The target is a bacterial protein with an IS200-like transposase domain. Its binding site is a stretch of β-sheet bordered by loops and helices, offering exposed backbone, aromatic rings and a cluster of histidines.

Target sequence: MPKTYSSVWLHIVWSTKLRKPNLFRSFRYDLFNYLKLYGEKNDILVDVINGIEDHVHLLIRLKTTQKISEIINLLKGASSRWVNLNANLEETFKWQNGYGVFSVSEKDIPKVRNYIYNQEEYHKSVSYSEELKRLVI

The starting design is a 71-residue minibinder with three helices: EEYYTLEEAEEAYNLQAAFLKEQGVPEELAQEILDGFKENMKESIDPDDPNAEVVLPMSLKEQKDYLEFLQ

A model of the two together, with the target as the first chain:
């Protein structure tokens, strides 16, 4: 009989090297589209990907035959290669080593998808709050 | 904001570890996740500077907000 449990859902985060804000909007969404297609060709379900200038969030379904470290390294390697070939940056683009991962329960999938989809709005609010902290003294 | 003390980075690591335990993530999978987090921290640590600032995959504030959001 086939396995009856579902695949594991993961919310994955990684940043640009030293959080440099060089994931420019001019190519960012083309990169995200590339990664979704690249994942599809490599049997990796990237449900949603979004980010801002210094980090990305992915919602991925991990199959029982797949290892997290291998999938993340494959996606990071392919994406950095794509950026260096297509974005015409003056300096070599690199990701920071490592990553953050959060397991996602089935009931929370819609919430996490929406959180990832709204990354620019979230970070707009956080940035404003951080500015207010600097003015309080 | 982009850089954290070792103490703050350890807090972020411990929040990750606690979350994985609460979710009942199998120990081998949880360790693989935490190793990836440690790899991030290791790259930014300067062995000659015990006060070196650490980079995280997401800001500590975002991590805390996200975990609260899931409540």
């Amino acid at each position: 009989m086939p396995k009856t449990y579902s695949s594991v859902w993961l919310h994955i985060v990684w940043s640009t090297k030293l959080r440099k804000p060089n994931l420019f909007r001019s190519f960012r969404y083309d990169l995200f589209n590339y990664l979704k297609l690249y994942g599809e060709k490599n049997d990796i379900l990237v449900d949603v990907i979004n980010g801002i200038e210094d980090h990305v969030h992915l919602l991925i379904r991990l199959k029982t035959t797949q290892k997290i470290s291998e999938i993340i390294n494959l996606l990071k390697g392919a994406s950095s290669r794509w950026v260096n070939l297509n974005a015409n940056l003056e300096e070599t683009f690199k990701w920071q080593n490592g990553y953050g991962v959060f397991s996602v329960s089935e009931k929370d999938i819609p919430k996490v998808r929406n959180y990832i989809y709204n990354q620019e709005e979230y970070h707009k609010s956080v940035s404003y709050s951080e500015e207010l902290k600097r003015l309080v003294i | 904001e982009e850089y954290y003390t070792l103490e703050e980075a350890e807090e972020a690591y411990n929040l990750q570890a606690a979350f994985l335990k609460e979710q009942g993530v199998p120990e081998e999978l949880a360790q693989e996740i935490l190793d990836g987090f440690k790899e991030n921290m290791k790259e930014s640590i300067d062995p000659d500077d015990p006060n070196a600032e650490v980079v995280l995959p997401m800001s500590l504030k975002e991590q805390k907000d996200y975990l609260e959001f899931l409540q």

All structures and outcomes here are computed, not measured: each complex is predicted and then assessed at its interface. Every variant makes swaps in the working design, the best binder so far, and is compared with it.

The first variant combines Lys61→Arg, Glu62→Asp and Tyr66→Val in binder helix 3. Lys61 rests on target Val126, Glu62 hydrogen-bonds to target His55, His57, Tyr115 and His123, and Tyr66 bonds to target His11 while lying against Phe102, Val112 and Tyr115. Computed binding goes down sharply, and no reliable pose emerges. The shorter acid may fall short of its partners, and valine probably cannot fill the ring's space.

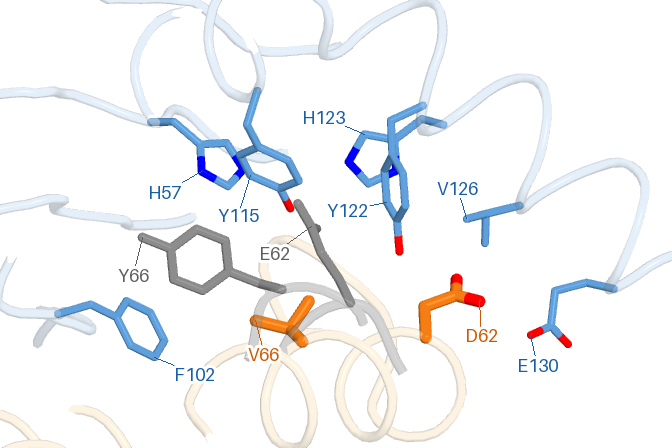
Glu62→Asp and Tyr66→Val overlaid on the earlier pose, with old side chains gray, new ones orange, and target residues, including His57, Phe102 and Tyr115, blue. Here and below, any dashes link polar atoms that lie close in one sampled model; some don't hold up in repeat predictions, and the text doesn't count them.

Next come Val55→Tyr and Phe69→Met. Val55, in a binder loop, touches target Leu18, Arg19 and Gln96, while Phe69, in helix 3, meets target Lys111 and Tyr115. Computed binding goes up, and this becomes the working design. Tyr55 lies against Leu18 and Arg19, and Met69 keeps both neighbours, although the backbone bond to Lys111 disappears, as does binder Tyr3's bond to target Leu18. The broad tyrosine ring may cover the target loop better, but either swap could be responsible.

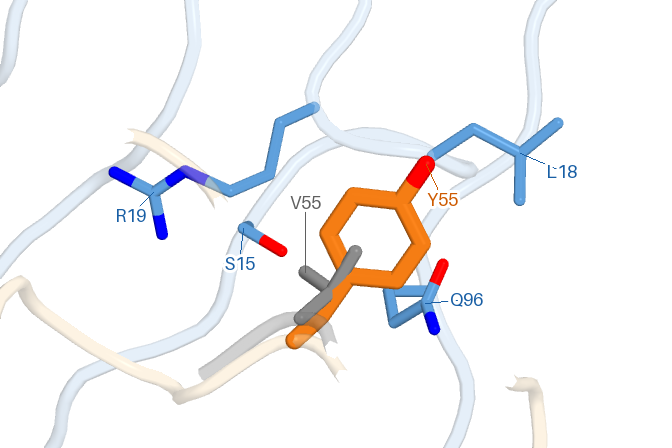
Val55→Tyr beside target Leu18, Arg19 and Gln96.

Leu29→Ile, Phe37→Ser and Tyr55→Leu alter that loop contact and helix 2, where Leu29 touches target Ile68 and Phe37 shares a backbone hydrogen bond with target Tyr99. Here computed binding goes down. Ile29 only grazes the target, Ser37 has no lasting contact, and binder Glu43 loses its salt bridge to target Lys17. Leu55 meets the same partners valine did, so a loosened helix 2 may be part of the cost.

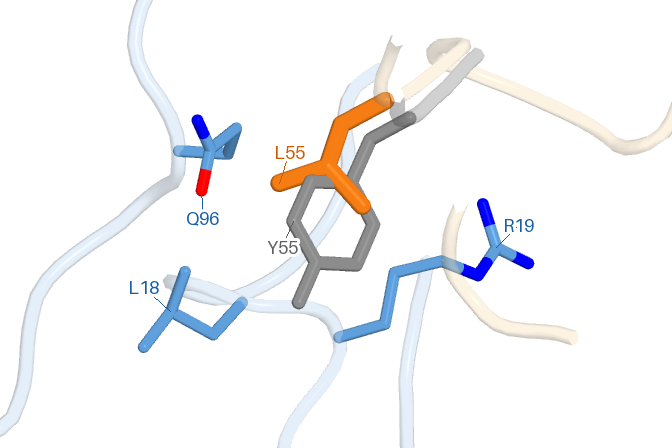
Tyr55→Leu with target Leu18, Arg19 and Gln96.

Another variant pairs Leu29→Ile, beside target Ile68, with Phe19→Leu, replacing a helix 1 ring that leans on target Phe102. Computed binding goes down. Leu19 still reaches Phe102, but Ile29 makes little contact. Binder Gln23 gains bonds to target Ser103, while binder Glu62 loses target His55 and Gln119, suggesting that the helices settle differently.

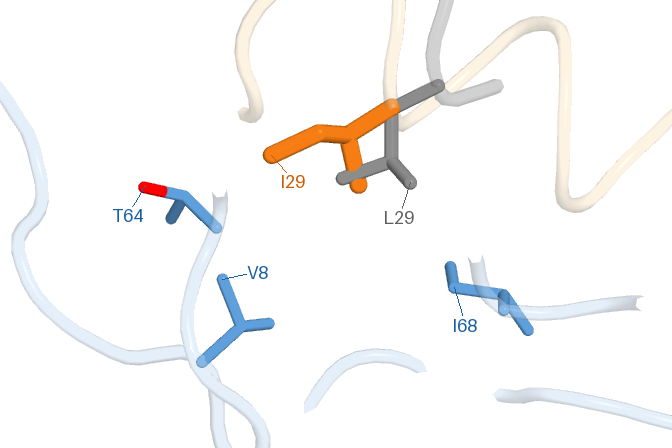
Leu29→Ile near target Val8, Thr64 and Ile68.

Glu43→Asp shortens the loop acid paired with target Lys17, and Tyr55→Glu replaces the ring on target Leu18 and Arg19. Together they send computed binding far down, leaving the binder's placement uncertain. An acid might seem suited to arginine, but this spot probably rewards nonpolar contact with the leucine and the arginine's stalk.

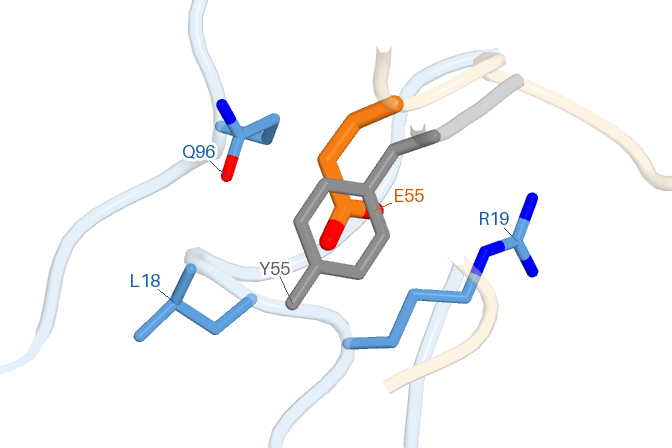
Tyr55→Glu beside target Leu18, Arg19 and Gln96.

In helix 3, Asp65→Asn and Tyr66→Phe change residues that hydrogen-bond to target Tyr122 and His11, respectively. Computed binding goes down by a wide margin. Asn65 keeps its bond, and Phe66 keeps the ring's packing but has no hydroxyl for His11. Binder Glu62 also loses target Gln119, and binder Lys61 comes near the like-charged target Lys133. The missing hydroxyl, the missing negative charge or both may account for the drop.

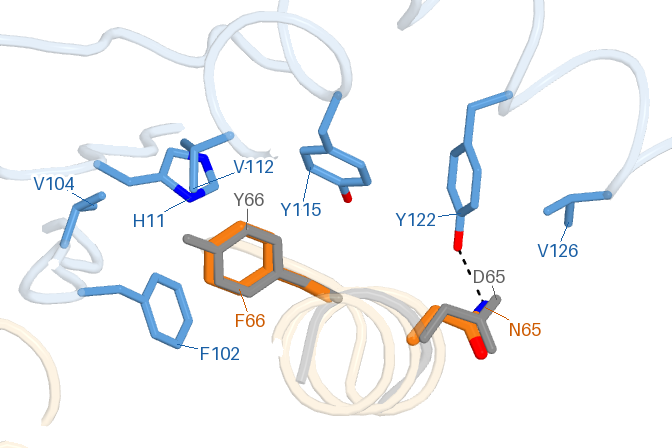
Tyr66→Phe and Asp65→Asn among target His11, Phe102, Tyr115 and Tyr122.

Consider Phe19→His with Glu62→Arg. Phe19 contacts target Phe102, and Glu62 bonds to the target's histidine cluster, Tyr115 and Gln119. Computed binding goes down steeply, with no dependable pose. A long cation is probably a poor substitute for a carboxylate that accepts hydrogen bonds, and histidine offers Phe102 a more polar partner.

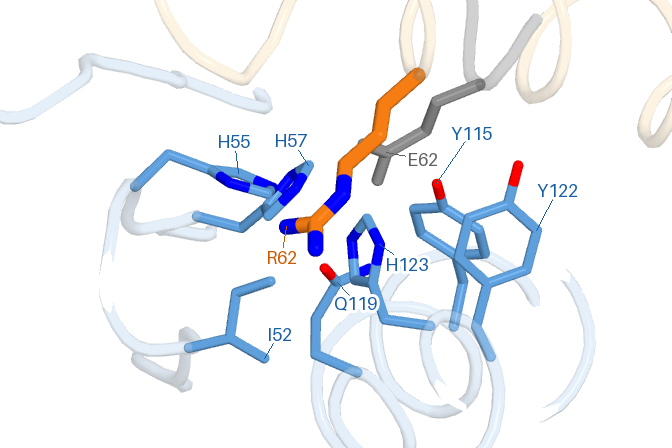
Glu62→Arg overlaid on the earlier pose, among target His55, His57, Tyr115 and His123.

Asn40→Gly, Glu43→Asp and Leu67→Phe replace residues that meet target Gly98, Lys17 and Phe102, respectively. With these, computed binding goes down. Asp43 retains the salt bridge and bonds to target Gln96, and Phe67 stays on Phe102. Gly40 hardly reaches the target, however, and binder Glu62 loses target Gln119. Glycine's flexibility may also weaken helix 2.

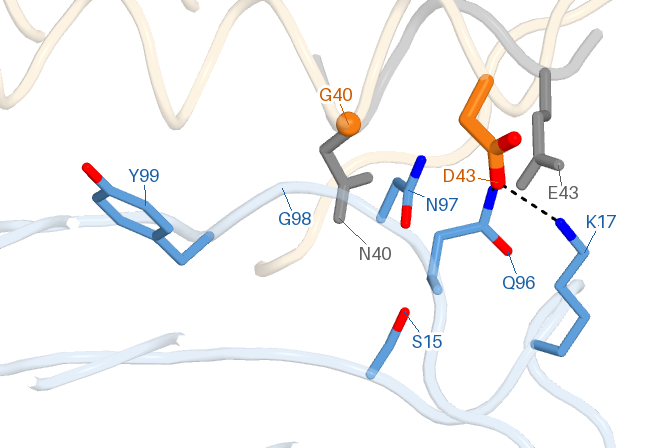
Glu43→Asp and Asn40→Gly near target Lys17, Gln96, Asn97 and Gly98.

Gly36→Tyr and Asn40→Trp add rings to helix 2, where Gly36 bonds backbone to backbone with target Tyr99 and Asn40 sits against target Gly98. Computed binding goes down heavily, and the complex cannot be modelled with confidence. The helix likely runs too close to the target backbone to accommodate this much bulk.

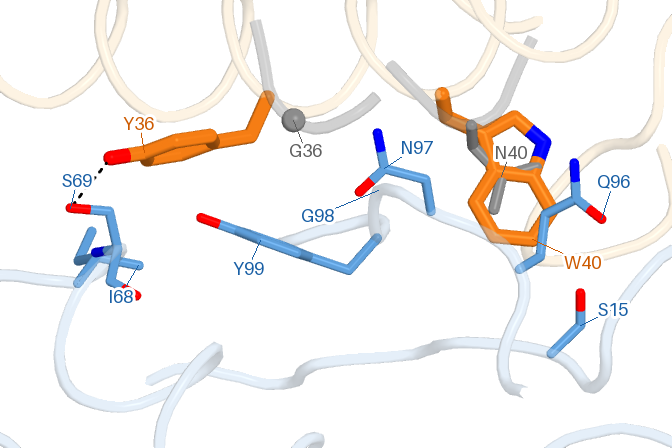
Asn40→Trp and Gly36→Tyr with target Ser69, Gly98 and Tyr99.

In Gln23→Thr with Lys61→Phe, the old helix 1 glutamine skims target Ser103 and Ser105, and the lysine touches target Val126. Computed binding goes down. Thr23 bonds to Ser103, and Phe61 contacts target Val126 and Glu130, yet binder Glu62 gives up its bonds to target His55 and Gln119. Gains at the rim apparently do not repay losses in that network.

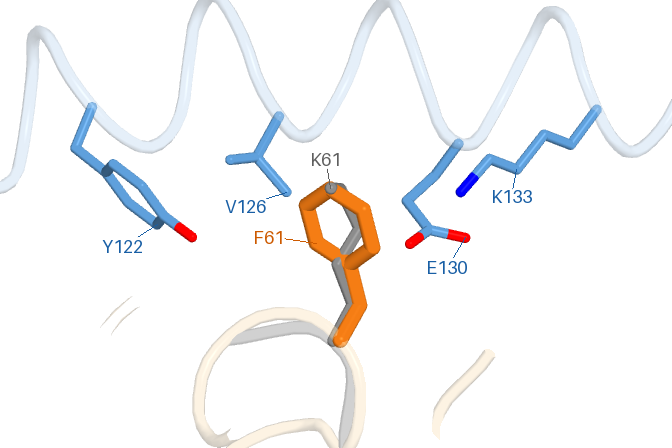
Lys61→Phe near target Tyr122, Val126, Glu130 and Lys133.

Tyr55→Glu now accompanies Leu67→Phe, changing the ring on target Leu18 and Arg19 and the leucine on target Phe102. Computed binding goes far down, without a trustworthy pose. Both variants carrying Glu55 fare much worse than the one containing their companion swaps, which points toward the glutamate without isolating it.

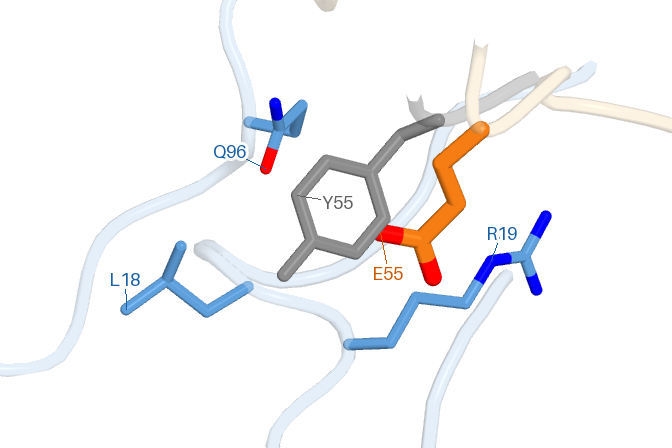
Tyr55→Glu shown with target Leu18, Arg19 and Gln96.

The next set is Glu1→His, Glu32→Arg and Phe37→Leu. Glu1 brushes target Glu130, Glu32 bonds to the backbone of target Ile68 and Ser69 and to the serine's hydroxyl, and Phe37 bonds to the backbone of target Tyr99. Computed binding goes down greatly, and no clear pose is found. Glu32 probably caps a target helix by accepting bonds from its exposed amides, a job arginine's side chain cannot do.

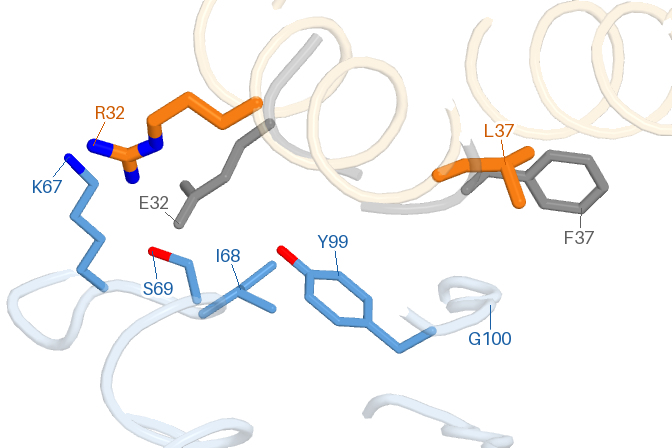
Glu32→Arg and Phe37→Leu overlaid on the earlier pose, beside target Ile68, Ser69 and Tyr99.

Tyr3→Lys changes a loop residue that now has no stable target contact, while Glu39→Ala trims a helix 2 side chain lying on target Asn97 and Gly98. Computed binding goes up, and both swaps enter the working design. Lys3 finds no steady partner and Ala39 scarcely reaches the target, so the contacts do not explain the gain.

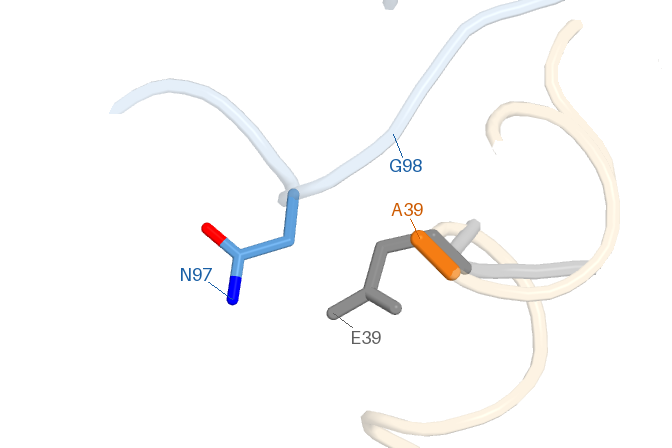
Glu39→Ala beside target Asn97 and Gly98.

Glu1→Gln and Leu29→Lys come with the reversal Ala39→Glu. Beforehand, Glu1 lies near the like-charged target Glu130, Leu29 touches target Ile68, and Ala39 skims target Asn97 and Gly98. This set sends computed binding up and is carried forward whole. Gln1 has no lasting contact, Lys29 bonds to the backbone of target Gln66, and Glu39 rests on Gly98. Reduced repulsion and the new bond are both plausible contributors.

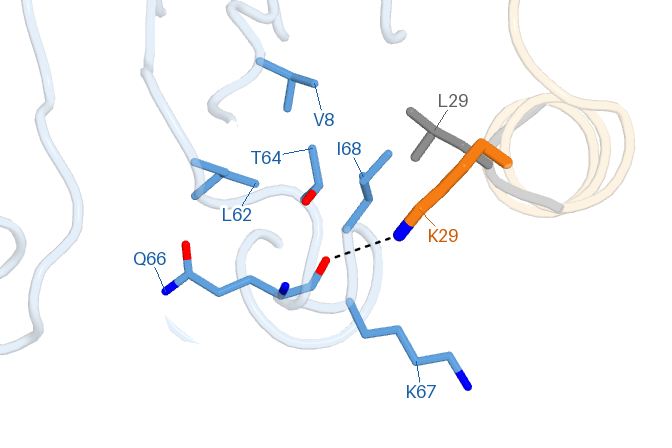
Leu29→Lys near target Thr64, Gln66 and Ile68.

Phe19→Ala, Tyr55→Phe and Lys61→Tyr affect contacts with target Phe102, the Leu18 and Arg19 pair, and Val126, respectively. Computed binding goes down. Phe55 and Tyr61 keep those partners, whereas Ala19 loses touch with the target. Leaving Phe102 less covered is a likely cause, though the other swaps may contribute.

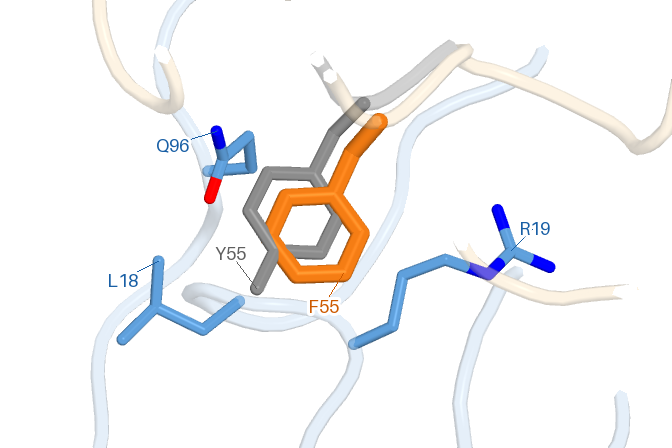
Tyr55→Phe with target Leu18, Arg19 and Gln96.

Phe19→Val and Gly36→Arg change the ring on target Phe102 and the glycine bonded to target Tyr99. The pair drives computed binding far down, and the binder cannot be placed reliably. Arginine probably crowds the close backbone approach, while valine offers Phe102 less surface.

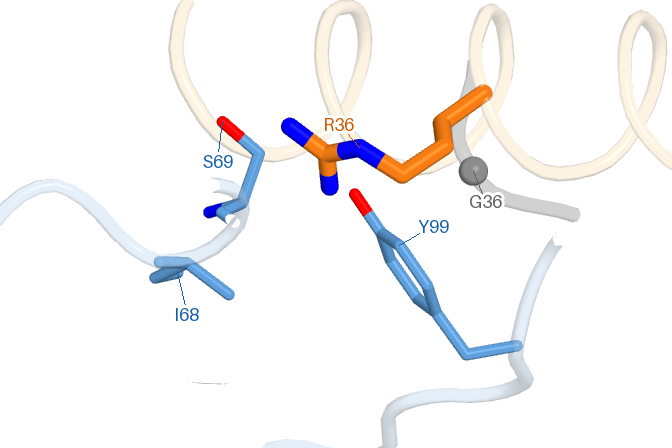
Gly36→Arg overlaid on the earlier pose, near target Ile68, Ser69 and Tyr99.

Glu2→Asp is paired with Gly36→Tyr. Glu2 lies against target Arg19, near target Asp54, and Gly36 holds its backbone bond to target Tyr99. Computed binding goes down sharply. Asp2 gains a salt bridge to Arg19 and Tyr36 leans on target Ser69, but binder positions 36 and 37 both lose their bonds to Tyr99. Binder Glu32 and Ile33 also lose contacts with target Ile68, suggesting that the ring pries helix 2 away.

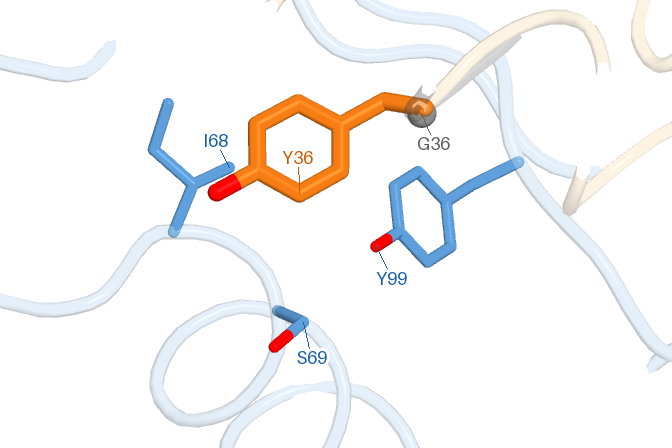
Gly36→Tyr with the old binder overlaid on the new pose, beside target Ile68, Ser69 and Tyr99.

The best design overall carries Glu1→Gln, Tyr3→Lys, Leu29→Lys, Val55→Tyr and Phe69→Met, with position 39 back at glutamate. Its computed binding is far above that of the start.

Final sequence: QEKYTLEEAEEAYNLQAAFLKEQGVPEEKAQEILDGFKENMKESIDPDDPNAEVYLPMSLKEQKDYLEMLQ

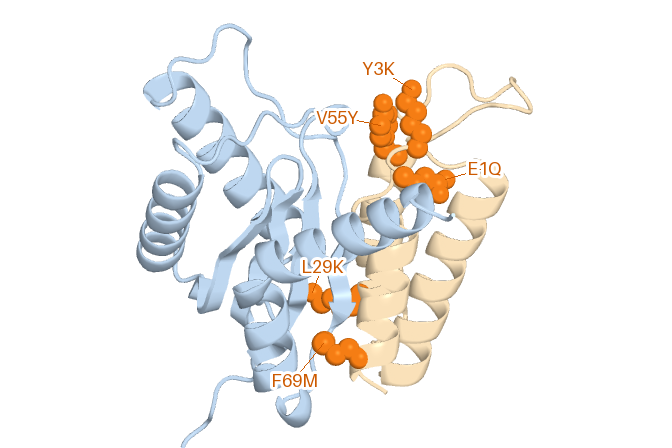
The final complex, with the target pale blue, the binder pale orange, and side chains that differ from the start as orange spheres.

For this target, the predictions favor a binder whose helix 3 combines precise hydrogen bonds with packing: glutamate at 62 for the target's histidine cluster, aspartate at 65 for target Tyr122, and tyrosine at 66 for target His11. They also favor nonpolar cover over target Phe102, supplied by binder Phe19, Met58, Tyr66 and Leu67, and a tyrosine at binder position 55 against target Leu18 and Arg19.

Helix 2 does best lying close to the target, with Gly36 and Phe37 bonded to the backbone of target Tyr99 and the acidic Glu32 engaging target Ile68 and Ser69. Lysine at binder position 29 and methionine at 69 belong to the preferred combination, though neither is tested alone. The predictions argue against bulk at 36, an acid at 55, a positive charge at 32 or 62, and smaller side chains at 19, 62 or 66.